Researcher: An arginine on a helix, flanked by greasy side chains and acids, marks this site on an N-acetyltransferase domain-containing protein from Pseudomonadota.

The target is: MILIRAAESKDIPSLKKLFLQLGYQTDTESLEQRICETQSTLCTLVAELDKEVCGVVVMNFITPVHENSLWALISALVIDESSRGAGIGQQLLIASERMALDKKCSQIELSSSERRTRAHKFYEDNGYKEVRKRFVKLLANLPLVY

The starting minibinder is: QDLSEFFSEEEREEIYRTLKEAAKKGQKLRVFSKRFKGKTYAFPFLLKEENGKYRWVLYIRKLKN

How do they meet?

Modeller: The binder's first strand pairs with the target's edge strand at Ile2 and Ile4, while its sheet covers the target helix bearing Ile94, Arg98 and Asp102. All structures and binding outcomes here are computed, and none has been measured. Each candidate makes substitutions in the running best, initially the starting binder.

Researcher: I'm curious whether K28E, T40E and L63S leave the target bound more firmly.

Modeller: No, far less firmly, in prediction, and with no reliable pose. Binder Lys28 has a salt bridge to target Asp102, which glutamate might repel, but the changes beside target Gln91 and Ile94 could also contribute.

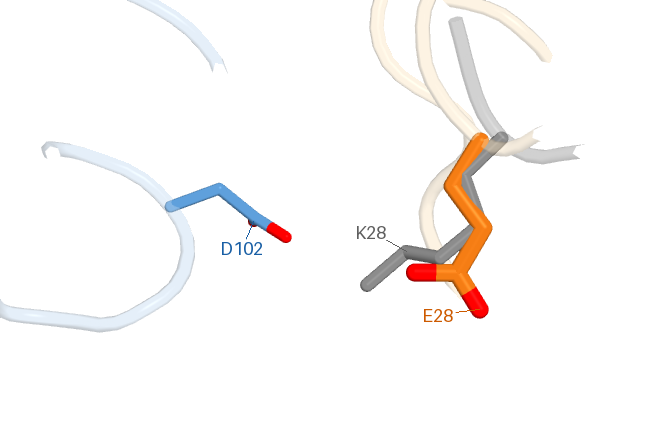
K28E overlaid on the earlier pose near Asp102, with the old side chain gray, the new orange and target residues blue. Each close-up shows one of several predicted models, with close polar atoms joined by dashes; the text follows the consensus of the predictions, so the two can differ.

Researcher: Would one anticipate weaker binding with F32N, T40G and L46V?

Modeller: Yes, much weaker binding is anticipated, and placement is uncertain. Binder Phe32 covers target Met1 and Leu3, Thr40 grazes target Gln91, and Leu46 meets target Asp102. All three shrink, plausibly sacrificing packing.

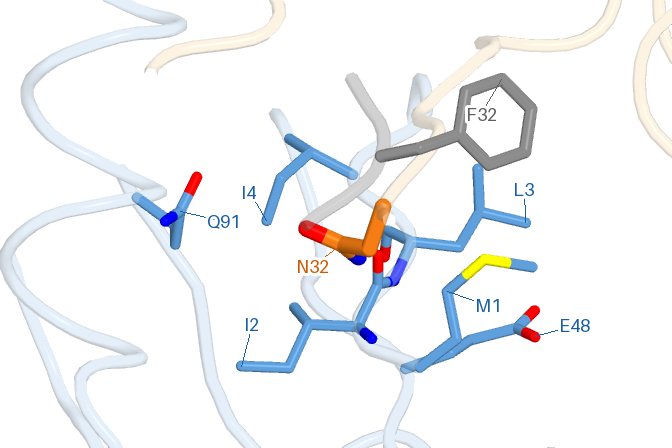
F32N overlaid on the earlier pose near target Met1 and Leu3.

Researcher: Is binding worse or better with K25H and L63A?

Modeller: Far worse, as modelled, without a trustworthy pose. Histidine is a poor stand-in for binder Lys25's salt bridge to target Glu8, and alanine lacks Leu63's reach toward target Gln90 and Ile94. Either could matter.

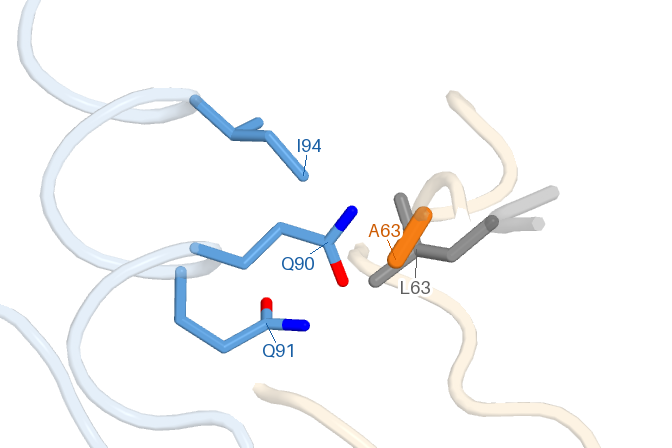
L63A beside target Gln90, Gln91 and Ile94.

Researcher: Which direction does binding move with R30Y and L63N?

Modeller: Sharply downward, the prediction says, with placement unresolved. Binder Arg30 lies against target Arg5, and Leu63 against target Ile94, but their effects can't be separated here.

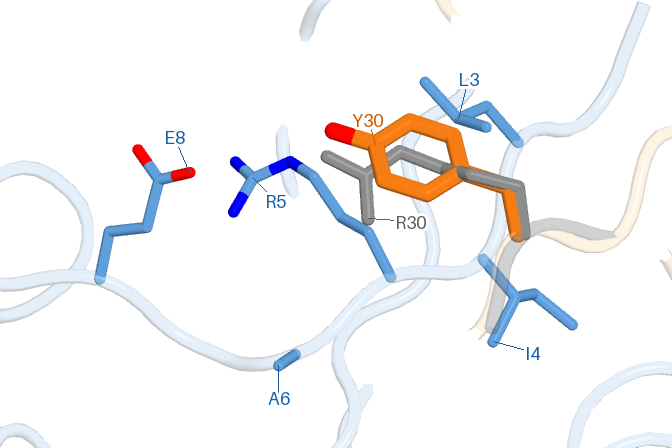
R30Y near target Leu3, Ile4 and Arg5.

Researcher: Does L63N alone give a firmer hold?

Modeller: No, a weaker one is predicted, though the drop is smaller than with R30Y included. The pose is uncertain, but I infer that a short polar amide covers target Ile94 less well than leucine. The starting binder remains the running best.

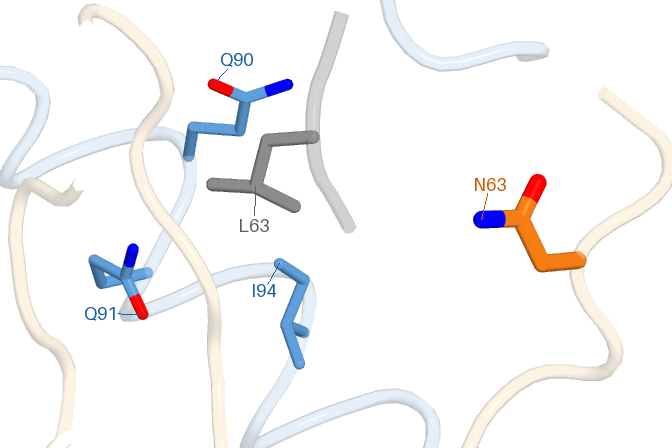
L63N overlaid on the earlier pose near target Gln90 and Ile94.

Researcher: Would one expect F6Y, A42M and P44H to bind less well?

Modeller: No, better binding is expected, and this becomes the running best. Binder Met42 reaches target Gln91 as well as Ile94, and His44 rests on target Arg98, which proline only brushed. Binder Leu46 also gains Arg98, while Lys28 loses its salt bridge and position 6 stays clear of the target. Fuller coverage of the helix may explain the gain, though no substitution is isolated.

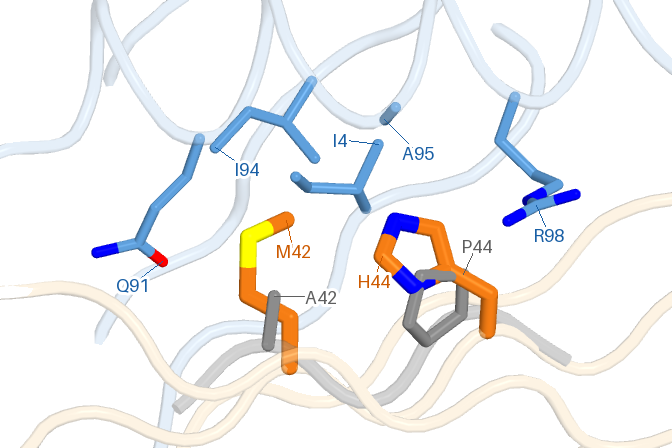
A42M and P44H facing target Gln91, Ile94 and Arg98.

Researcher: Is binding worse or better with M42Y and L46K?

Modeller: Much worse in the model, with no dependable pose. A rigid ring may fit poorly where methionine bends against target Gln91 and Ile94, and lysine could bring positive charge near target Arg98.

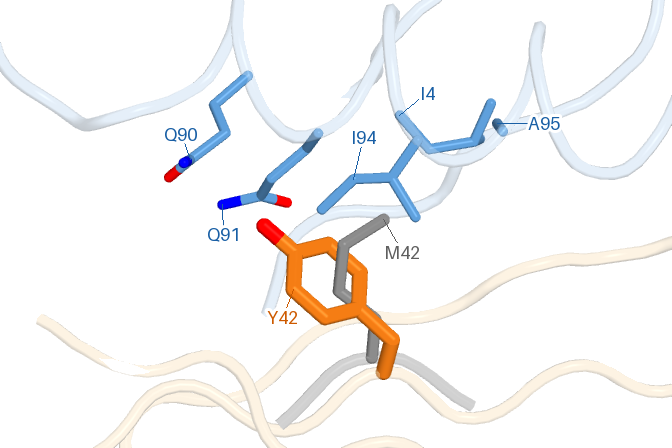
M42Y near target Gln91 and Ile94.

Researcher: Which way does R30V move binding?

Modeller: Upward, by prediction, so it is carried forward. Binder Arg30 lay against target Arg5, whereas valine only skims target Leu3 and Ile4, and binder Thr18 now meets that Leu3. Removing a like charge and adding a strand-favoring residue may both help, though the drop with R30Y plus L63N suggests charge removal isn't enough.

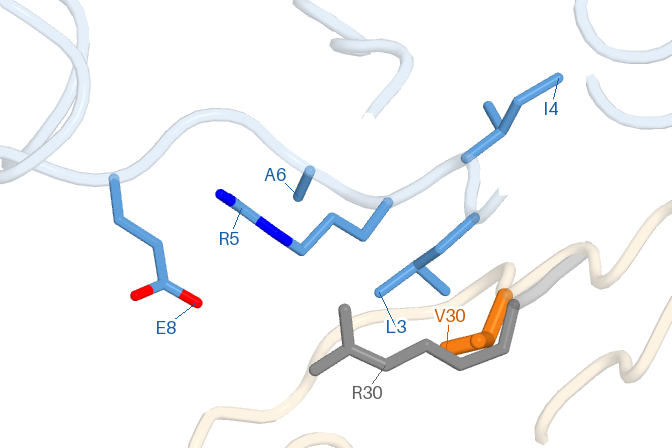
R30V beside target Leu3, Ile4 and Arg5.

Researcher: I'd like to know whether K25L, K48E and Y59F tighten the hold.

Modeller: No, they are predicted to loosen it. The binder loses salt bridges from Lys25 to target Glu8 and from Lys48 to target Asp102, while Phe59 keeps tyrosine's contact with target Arg98. The lost charge pairs seem the likeliest cause.

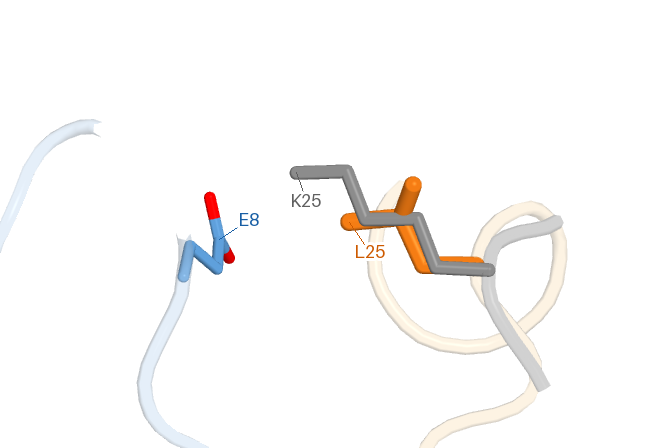
K25L beside target Glu8.

Researcher: Would one anticipate weaker binding from F32Q, L46K and Y59E?

Modeller: Yes, weaker binding is anticipated. Binder Gln32 gains a hydrogen bond to the backbone of target Ile2 but gives up target Leu3. Binder Glu59 pairs with target Arg98. Binder Lys46 pairs with target Asp102, but sits near Arg98's like charge, and binder Lys48 loses its bridge. The new polar contacts apparently don't repay the losses.

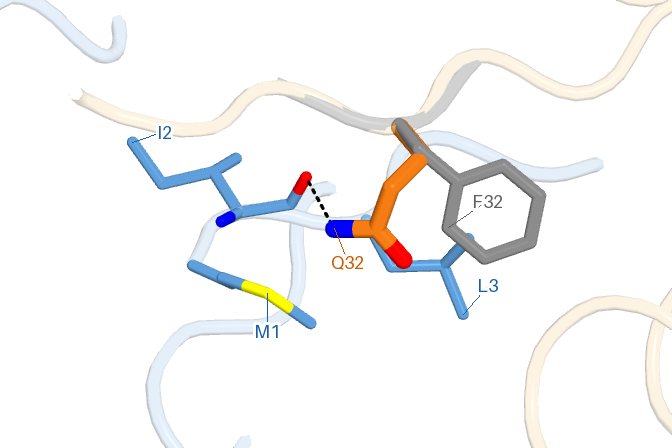
F32Q beside target Met1, Ile2 and Leu3.

Researcher: Is binding worse or better with Q27V and V30T?

Modeller: Worse, as computed. Binder Val27 still meets target Ala6 but cannot make glutamine's hydrogen bond to target Glu8. Binder Thr30 touches as lightly as valine, so I suspect that lost bond, although binder Lys28 regains its bridge to target Asp102.

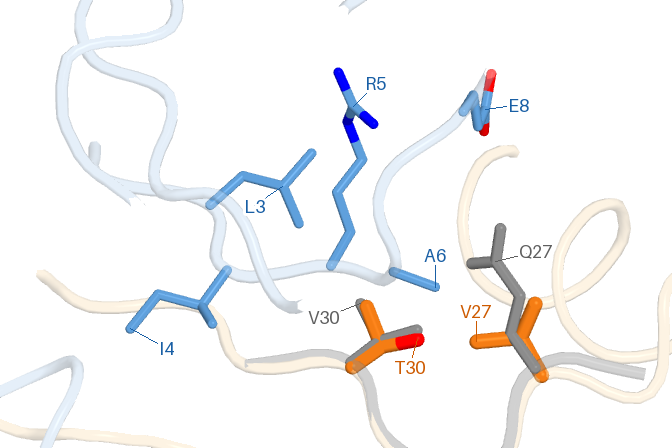
Q27V and V30T along target Leu3, Ile4, Ala6 and Glu8.

Researcher: Where does H44Y take binding?

Modeller: Steeply downward, in prediction. Tyrosine keeps histidine's contact with target Arg98 and adds target Ile94, but binder Tyr59 loses Arg98. The larger ring may displace its neighbor, though the contacts hardly explain so large a drop.

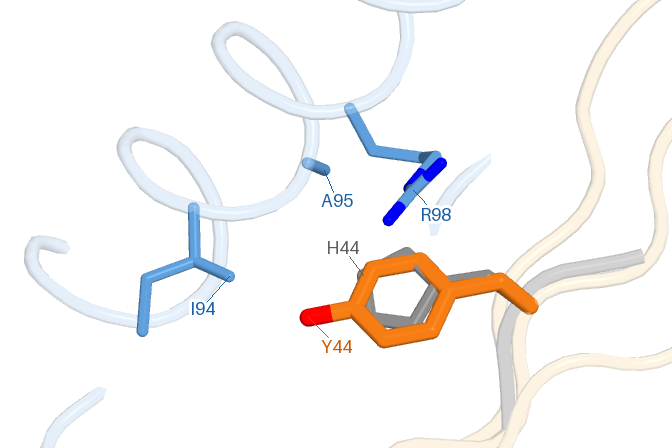
H44Y near target Ile94 and Arg98.

Researcher: Do S33L, M42I and Y59D leave the target bound more firmly?

Modeller: No, far less firmly, the model suggests, and it offers no convincing pose. Leucine lacks the hydroxyl through which binder Ser33 bonds to target Gln91, isoleucine has less reach than Met42, and aspartate removes the ring lying on target Arg98. Any could be responsible.

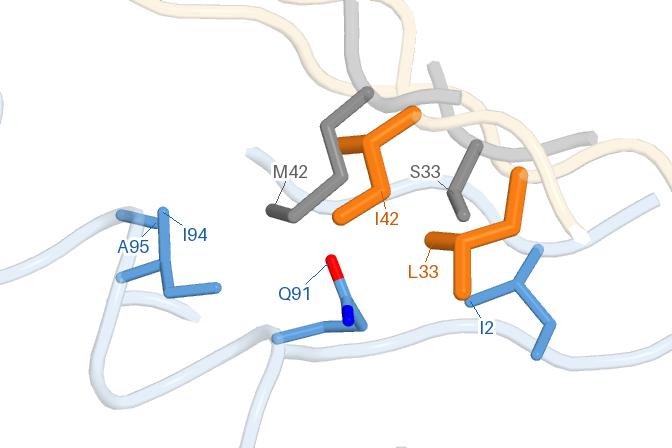
S33L and M42I near target Ile2, Gln91 and Ile94.

Researcher: Would one expect V30I and S33Y to bind less well?

Modeller: Yes, far weaker binding is expected, with the pose in doubt. Binder Val30 makes only glancing contact, but Ser33 pairs its backbone with target Ile2 and bonds to target Gln91. A bulky side chain there may obstruct strand pairing, though neither serine substitution appears alone.

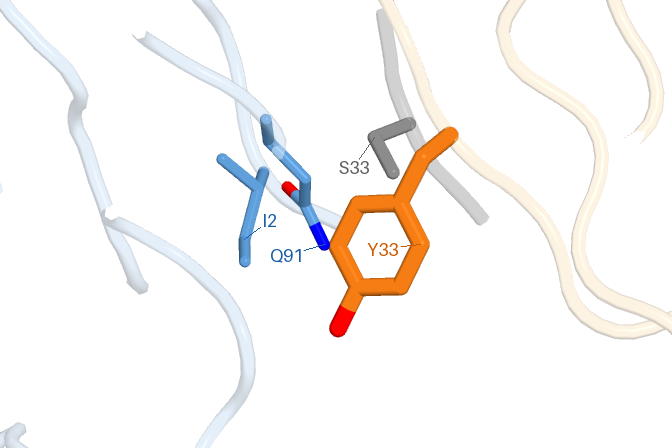
S33Y beside target Ile2 and Gln91.

Researcher: Is binding worse or better with L29M, V31Y and K48F?

Modeller: Far worse, as predicted. Binder Met29 trades target Ala95 for Asp102, and Phe48 loses the salt bridge to that aspartate. Binder Tyr31 keeps its backbone bond to target Ile4 and reaches target Ala95 and Arg98, while binder His44 and Leu46 lose Arg98. The added bulk may pry the sheet from the helix.

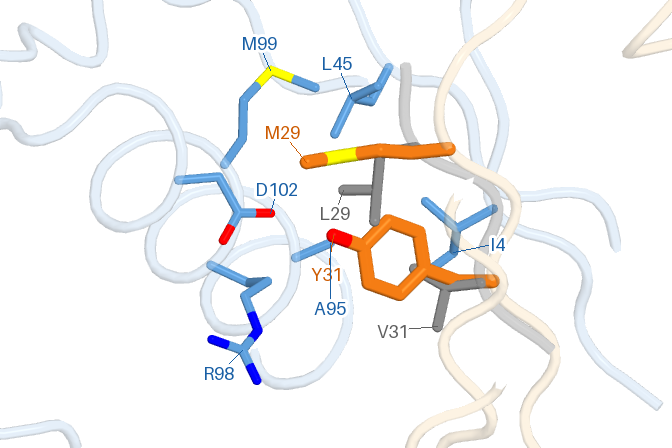
V31Y and L29M near target Ile4, Ala95, Arg98 and Met99.

Researcher: Which direction does binding move with T40Q and N51G?

Modeller: Upward in the model, making a new running best. Binder Gln40 settles against target Gln91, which threonine scarcely reached. Its length may help, but a contribution from Gly51, in a binder loop with no steady target contact, can't be excluded.

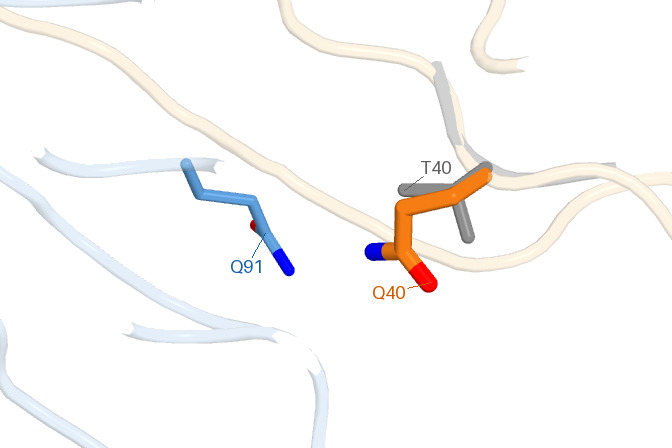
T40Q beside target Gln91.

Researcher: I'm curious whether Y59P and R61Q firm up the hold.

Modeller: No, a looser hold is predicted. Binder Pro59 still touches target Arg98, but proline generally suits strands poorly. Binder Gln61 only grazes target Ile94, where arginine's long chain lay, and binder Gln40 loses target Gln91. Thinner helix coverage may be the cause.

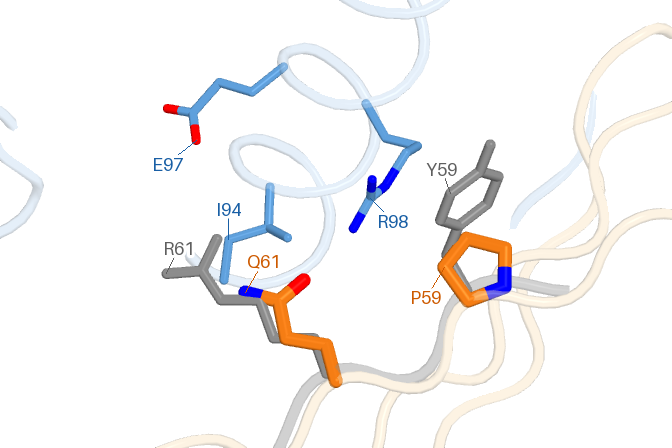
R61Q and Y59P near target Ile94, Glu97 and Arg98.

Researcher: Would one anticipate weaker binding with K25E and V31I?

Modeller: Yes, weaker binding is anticipated. Binder Glu25 faces target Glu8, turning a salt bridge into a likely repulsion. Binder Ile31 keeps target Ile4 and gains target Ala95 as binder Leu29 loses it, so the charge reversal is my main suspect.

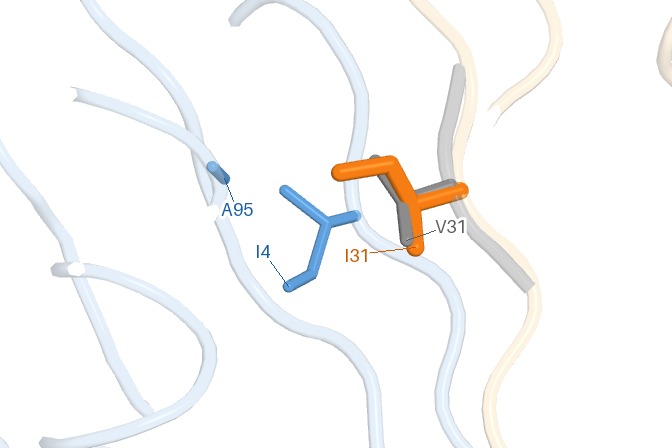
V31I beside target Ile4 and Ala95.

Researcher: Which design comes out best overall?

Modeller: The one carrying F6Y, R30V, T40Q, A42M, P44H and N51G, predicted to bind far better than the start, with a confidently modelled interface.

Its sequence is: QDLSEYFSEEEREEIYRTLKEAAKKGQKLVVFSKRFKGKQYMFHFLLKEEGGKYRWVLYIRKLKN

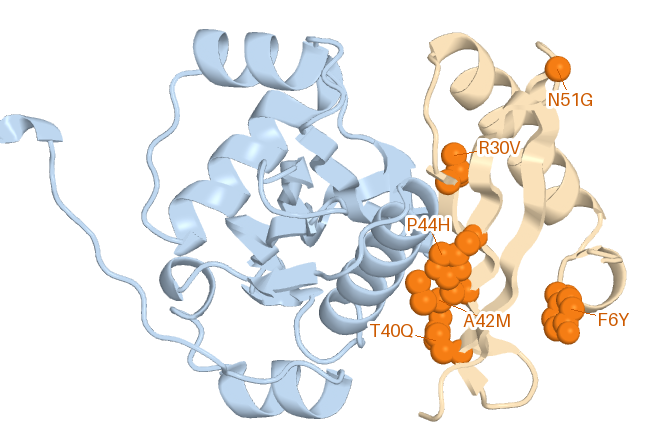
The final complex, with the target pale blue, the binder pale orange and side chains that differ from the start as orange spheres.

Researcher: What does this target want from a binder?

Modeller: The predictions favor a strand paired with target Ile2 and Ile4 through compact binder residues, Ser33 and Val31. Around them, binder Phe32 covers target Met1 and Leu3, Leu29 meets target Ala95 and Met99, and valine beats arginine at binder position 30.

On the helix, they favor long, flexible side chains: binder Gln40 and Met42 at target Gln91, and Met42, Arg61 and Leu63 at target Ile94. Target Arg98 suits the company of binder His44, Leu46 and Tyr59. At the edges, binder Lys25 and Gln27 complement target Glu8, and binder Lys48 complements target Asp102.

They disfavor tyrosine at binder position 44 and asparagine at 63. Less certainly, because those substitutions come in groups, they argue against bulky rings at binder positions 31, 33 and 42, acids facing the target's acids, and trading hydrophobic packing for extra polar contacts.